# Tuning a nanobody against a STAS/SEC14 domain protein

The starting design was a 117-residue nanobody (VHH) modelled against a STAS/SEC14 domain-containing protein from Sphingomonadales. All structures and binding outcomes here are predictions from computed complexes, with nothing measured.

Target sequence: MFEITVDHERRLLRIVMHGFWDTEIMTAYSKAVREKLGELQRTVGCGYILINMVDYPIQSKEVAEGHAANLRIVKGRGEARVALVMQSALSKLQAARVAFDTGHSTFHSEAEALAWLFPEPRPPE

Starting nanobody: EVQLVESGGGLVQPGGSLRLSCVGSGRTSDVLLYGWYRQAPGQEPEFLARITSGGFTAYADSVKGRFTISRDLAKSTVYLQMDYLKPEDTAVYYCNAEMRWPPTFAWGQGTQVTVSS

Backbone model:
């Protein structure tokens, strides 16, 4: 199961994933995320992606490879910063497998992830 | 790392125009977006405009319709065209670059804009 939210003002794509996925759910997710990312890209551009995996256990190899493919598309465009939210060591291992070449950071809460995604600009003294 | 150098500031009369330039060097491929900010003495910095690597722009309401951000990819340069300038626009103007990773900013030195009759 997944939820995808677009925040046009912040140029943010927020994704919540939970439960065990089969390939049918992975296919639906890949379609939905590409549609939402495309909408954001055509309007204001997507600069930031938050993926909440707190309730998302270790997935099959096929599902993990699907996530890696999606993230490589984002990294290949060079336009978005990605933050992952997770709390278990097993979920961290899963994220490392999918994100090894994608350039992301991991956090224990959405609040920490949002603070990292949206740093405050401070001009020099 | 990215280094930024602003130019084009100066004294201008109300209703006049200026174009600020921001020349980038170094690892400019690591830049997520460029922005313009200003700061008057004793005030917090004010966001003015930003442009993404894909060319999407956004403006603060206070300058929308008067200021235009643009870029020249061949020159690694970002511009701020400022039209219909008012005394309230008097400030030090900074360009910055938001780095994709880690999430930090590179800043120029600032250029003074003074709007006075």

Numbering runs sequentially along each chain, without an antibody scheme. The binder's CDR3 lay against the target's strand residues Tyr48 and Arg81 and its helix residue Trp116. CDR1 touched target Tyr48 and Glu79, while CDR2 faced Arg11 and the stretch from Thr43 to Gly45. The target's proline-rich tail, Pro119 to Pro124, ran across the binder's Phe105 and framework residues Tyr37, Pro45, Tyr94 and Trp107.

Each trial was compared with the current lead, initially this design.

## Trial 1: Position 100

Glutamine in place of the binder's Arg100 made the modelled interaction weaker. This CDR3 arginine had hydrogen-bonded to target Arg81 through its backbone, and the variant could not be placed reliably. Glutamine has the same backbone, so that contact does not explain the loss.

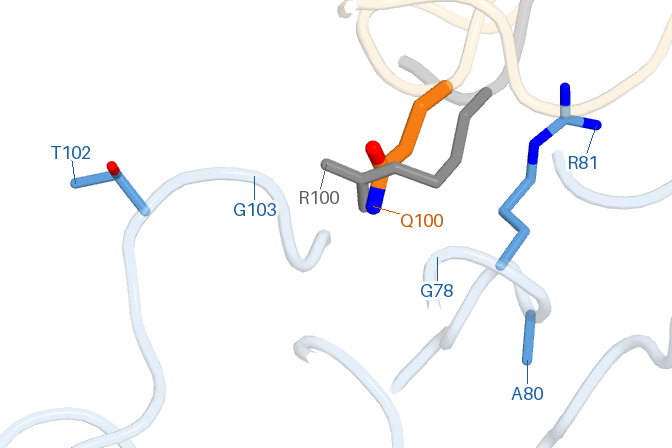
Glutamine in place of Arg100 near target Gly78, Ala80 and Arg81, with the old side chain gray, the new one orange and target residues blue. The close-ups each come from a single predicted structure, whose polar contacts are dashed; the text counts only contacts that most of the models share.

## Trial 2: Position 50

With methionine in place of Arg50 in CDR2, the modelled interface deteriorated sharply. The arginine had sat near another positive charge, target Arg11, yet removing it left no dependable binding mode. Perhaps a greasy side chain was a poor neighbour for Arg11.

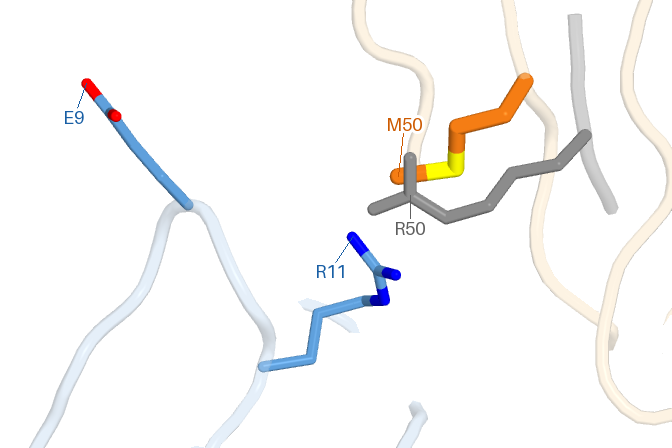
Methionine in place of Arg50, with target Glu9 and Arg11.

## Trial 3: Position 103

Arginine in place of the binder's Pro103 was predicted to be deleterious. The proline had packed against target Arg81, Trp116 and Pro119, whereas the variant's position was uncertain. Losing the ring may have loosened CDR3, and a positive charge beside Arg81 could have added repulsion.

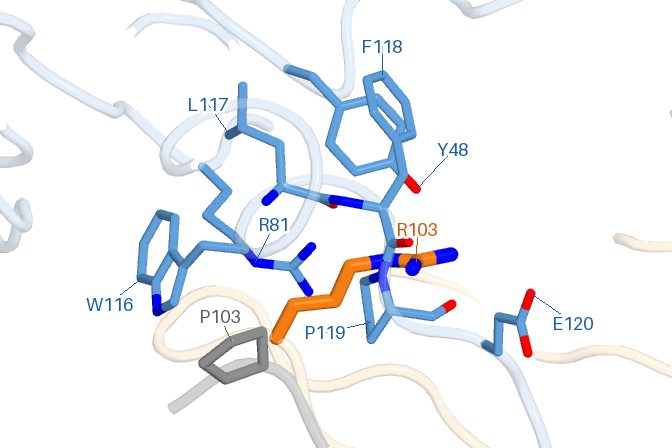
Arginine in place of Pro103, overlaid on the earlier design's pose, with target Arg81, Trp116 and Pro119.

## Trial 4: Positions 100 and 105

Leucine in place of Arg100, together with tryptophan in place of Phe105, had a strongly negative predicted effect. Neither the backbone bond to target Arg81 nor the phenylalanine's packing on target Pro119 and Pro121 could be confirmed in the uncertain model. A larger ring might have crowded the tail, but either substitution could have been responsible.

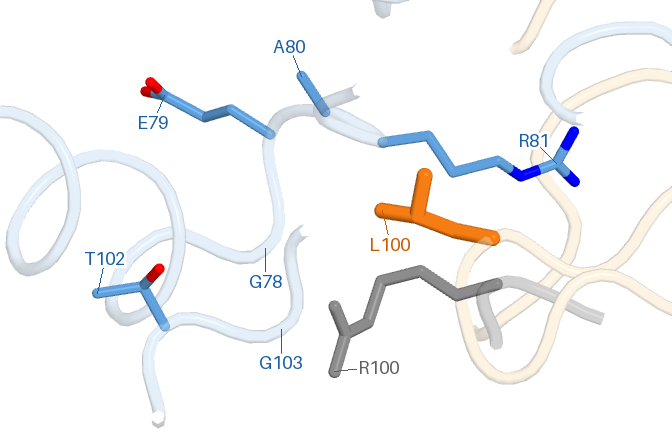
Leucine in place of Arg100, with target Gly78 through Arg81.

## Trial 5: Positions 54 and 56

The modelled interaction became much weaker with tryptophan in place of Gly54 and tyrosine in place of Phe56. In CDR2, the glycine had made no lasting contact, while the phenylalanine had rested on target Thr43, Val44 and Gly45. No convincing complex emerged, possibly because the two bulkier aromatics did not fit together here.

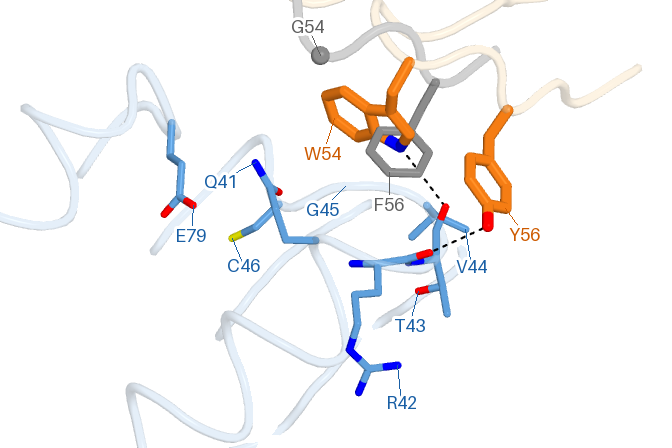
Tryptophan in place of Gly54 and tyrosine in place of Phe56, with target Gln41 through Cys46 and Glu79.

## Trial 6: Positions 32 and 98

Asparagine in place of Leu32 and isoleucine in place of Glu98 were predicted to be highly deleterious together. The CDR1 leucine had packed on target Tyr48 and Glu79, and the CDR3 glutamate had made a hydrogen bond to Tyr48 and a salt bridge with Arg81. Isoleucine can form neither bond, and asparagine offers less nonpolar surface than leucine. Either loss could explain why the variant found no clear seat.

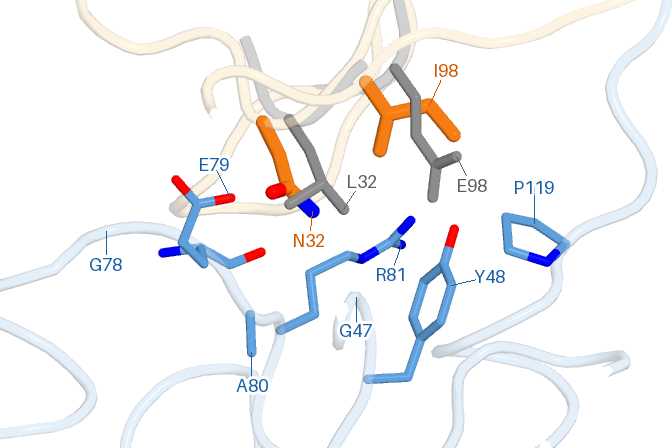
Asparagine in place of Leu32 and isoleucine in place of Glu98, with target Tyr48, Glu79 and Arg81.

## Trial 7: Positions 50 and 103

Combining tyrosine in place of Arg50 with methionine in place of Pro103 made the modelled interface far worse. The docking became unreliable. Tyrosine brought a large ring to the position facing target Arg11, while flexible methionine replaced the rigid proline against target Trp116. Their separate costs were unknown.

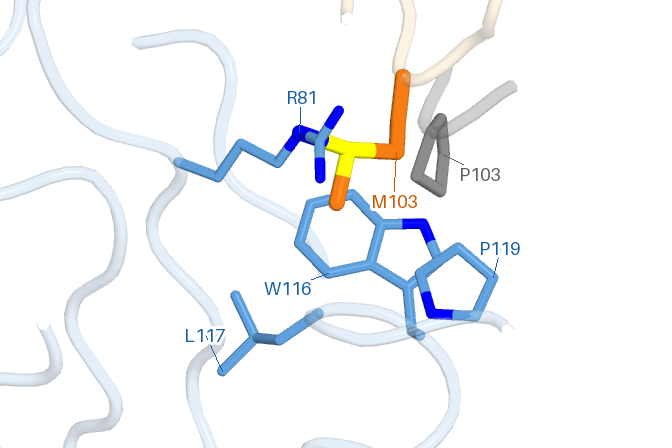
Methionine in place of Pro103, with target Arg81, Trp116, Leu117 and Pro119.

## Trial 8: Positions 100 and 103

The predicted effect of tyrosine in place of Arg100 plus arginine in place of Pro103 was strongly negative. Both original residues had contacted target Arg81, and the variant gave no trustworthy arrangement. Arginine at 103 alone had cost less, suggesting that the tyrosine added to the damage.

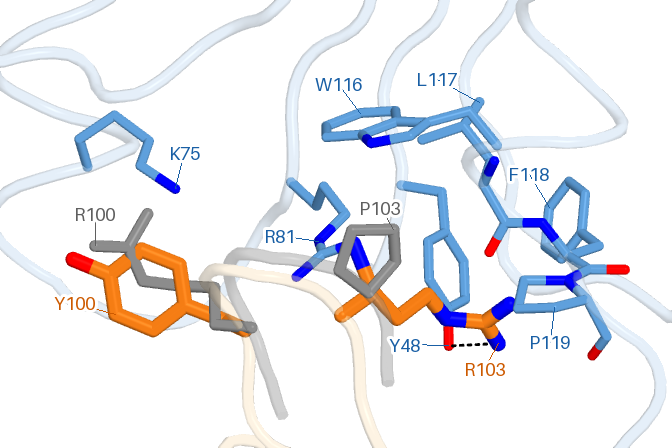
Tyrosine in place of Arg100 and arginine in place of Pro103, with target Tyr48, Arg81 and Trp116.

## Trial 9: Positions 98 and 101

Glycine in place of Glu98, paired with tyrosine in place of Trp101, greatly weakened the modelled interaction. Glycine removed the carboxylate that had held target Tyr48 and Arg81, and tyrosine changed the ring that had lain on target Trp116. The complex was poorly defined. The missing carboxylate was a plausible cause, though it was not tested alone.

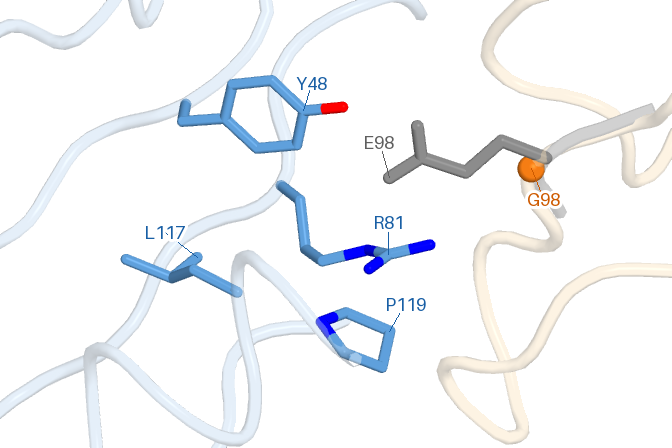
Glycine in place of Glu98, with target Tyr48 and Arg81.

## Trial 10: Position 101

Phenylalanine in place of Trp101 made the modelled interaction stronger. Like the tryptophan, it packed on target Trp116, and it also reached target Gly103. The smaller, wholly nonpolar ring may have settled more comfortably between the target's helix and loop. This variant became the current lead.

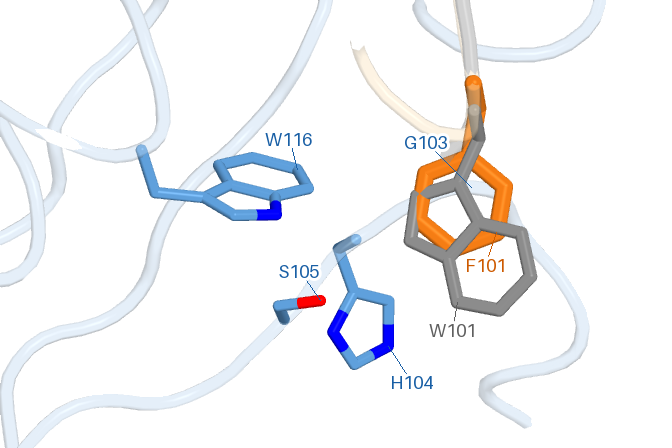
Phenylalanine in place of Trp101, with target Gly103, His104, Ser105 and Trp116.

## Trial 11: Positions 54 and 56

With arginine in place of Gly54 and histidine in place of Phe56, the modelled interface improved. Where glycine had made no steady contact, Arg54 formed a salt bridge with target Glu79, although it also approached the like-charged Arg77. In the current lead, Phe56 had spread across target Gln41 through Gly45. His56 kept the packing on Val44 and Gly45 and hydrogen-bonded to the backbone of Gln41.

This helix end and its surroundings seemed to suit polar partners, though neither substitution could be credited alone. Both were carried forward.

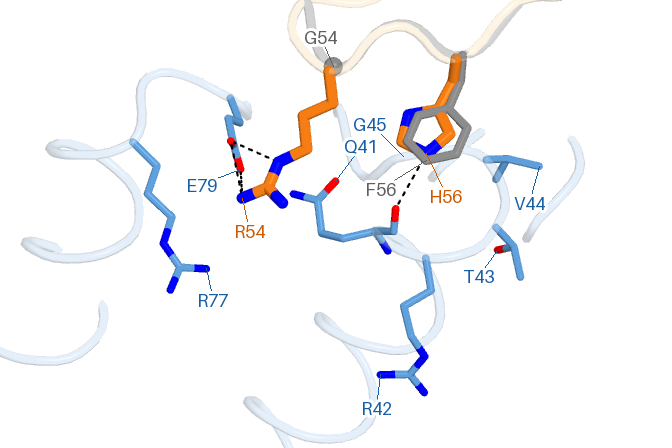
Arginine in place of Gly54 and histidine in place of Phe56, with target Gln41 through Gly45, Arg77 and Glu79.

## Trial 12: Positions 58 and 100

Arginine in place of Ala58 and isoleucine in place of Arg100 were predicted to be beneficial together. The CDR2 alanine had lacked a regular partner, but Arg58 made a salt bridge with target Glu9. Ile100 retained the backbone bond to target Arg81 and the packing on Gly78 and Ala80 that Arg100 had shown in the current lead, and added Glu79. The binder's Leu32 also gained contact with target Gly47.

The gain could have come from the new charge pair, the branched side chain's fit, or both. The pair joined the current lead.

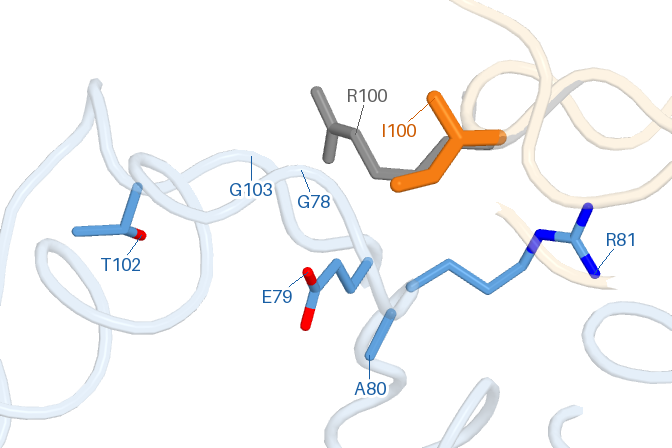
Isoleucine in place of Arg100, with target Gly78 through Arg81.

## Trial 13: Positions 32 and 50

The modelled interface deteriorated badly with glutamine in place of Leu32 and lysine in place of Arg50. Leucine had covered target Gly47, Tyr48 and Glu79, and the variant had no well-supported pose. Glutamine made that packing position polar, while lysine kept a positive charge at the position facing target Arg11. Either might have hurt.

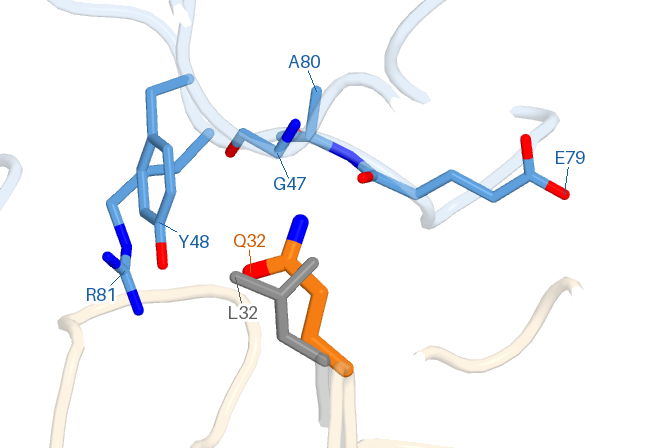
Glutamine in place of Leu32, overlaid on the earlier design's pose, with target Gly47, Tyr48 and Glu79.

## Trial 14: Positions 33 and 98

Histidine in place of Leu33 with threonine in place of Glu98 had a large negative predicted effect. The CDR1 leucine had only grazed target Arg11 and Tyr48, whereas the glutamate had bonded to Tyr48 and Arg81. The variant's placement was doubtful. Short, uncharged threonine cannot supply the salt bridge, making it the likelier cause, although the histidine was not ruled out.

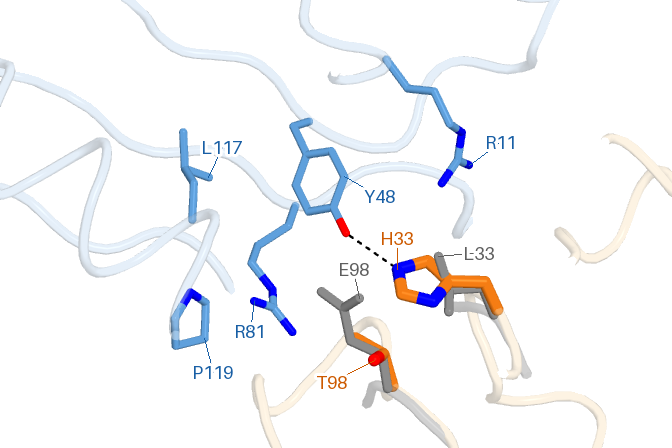
Histidine in place of Leu33 and threonine in place of Glu98, with target Arg11, Tyr48 and Arg81.

## Trial 15: Position 101

Tryptophan in place of Phe101, restoring the original residue, made the modelled interaction much weaker. In the current lead, phenylalanine had packed on target Trp116, and tryptophan touched that residue plus target Gly103 and His104. The binder's Arg54 also no longer sat near target Arg77. These changes look harmless and do not explain the drop, but the result agreed with trial 10 in favoring the smaller ring.

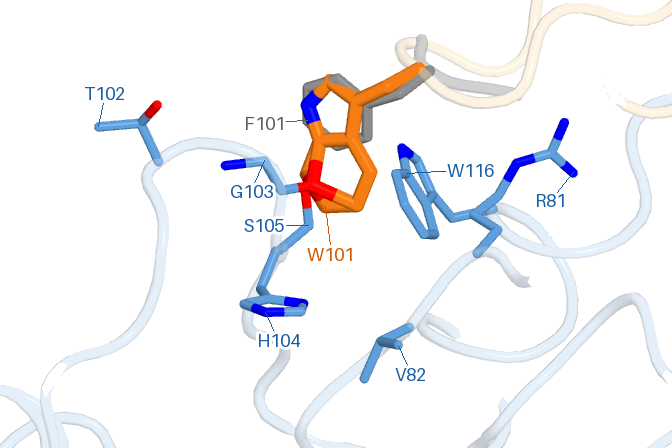
Tryptophan in place of Phe101, with target Gly103, His104 and Trp116.

## Trial 16: Positions 50 and 53

Asparagine in place of Arg50, alongside glycine in place of Ser53, strengthened the modelled interaction. Asn50 hydrogen-bonded to target Arg11, where arginine had presented a like charge. Ser53 had merely brushed target Glu79, and glycine made no consistent contact. The binder's Arg58 gained a hydrogen bond to the backbone of target His8 and packed on Arg11, despite their shared charge.

A short, polar side chain may have offered Arg11 a partner that methionine, tyrosine and lysine had not, although glycine's flexibility could also have helped. Both substitutions were kept.

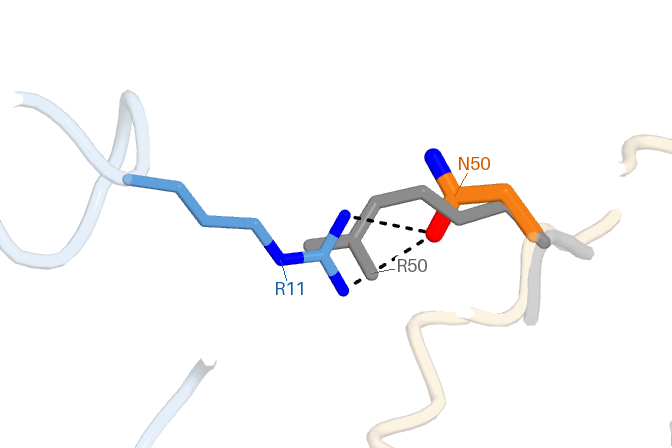
Asparagine in place of Arg50, with target Arg11.

## The resulting design

The design from trial 16 was the best overall, with a confidently modelled interface and a predicted interaction far stronger than at the start. It carried Asn50, Gly53, Arg54, His56, Arg58, Ile100 and Phe101.

Final nanobody: EVQLVESGGGLVQPGGSLRLSCVGSGRTSDVLLYGWYRQAPGQEPEFLANITGRGHTRYADSVKGRFTISRDLAKSTVYLQMDYLKPEDTAVYYCNAEMIFPPTFAWGQGTQVTVSS

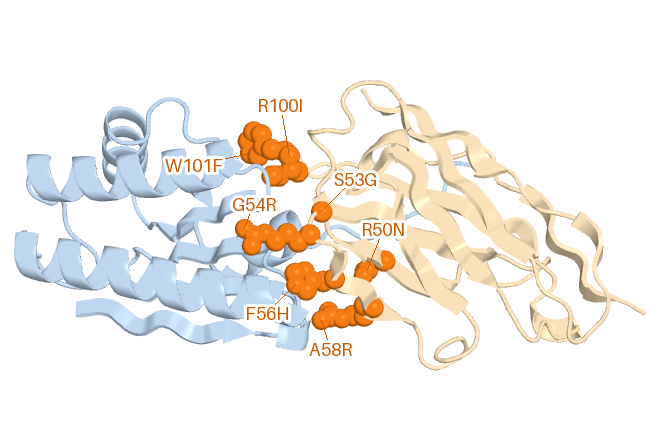
The final complex, with the target pale blue, the binder pale orange and side chains that differ from the start as orange spheres.

## What this target wants from a binder

At the centre, the predictions favor binder Glu98 bonding to target Tyr48 and Arg81, supported by backbone bonds from positions 99 and 100 and by nonpolar Leu32. Target Trp116 suits phenylalanine at binder position 101 and proline at 103. Isoleucine fits at 100, though its own contribution was never isolated. The target's tail lies against binder Tyr37, Pro45, Phe105 and Trp107, of which only Phe105 was varied.

In CDR2, the predictions favor polar partners: asparagine at 50 for target Arg11, arginine at 54 for Glu79, histidine at 56 for the Gln41 backbone, and arginine at 58 near His8 and Glu9. Each arrived with a second substitution.

The clearest things to avoid, from single substitutions, are methionine at 50, glutamine at 100, tryptophan at 101 and arginine at 103. Paired trials also argue, less directly, against removing the acid at 98, making 32 polar, or putting larger aromatics at 54, 56 and 105.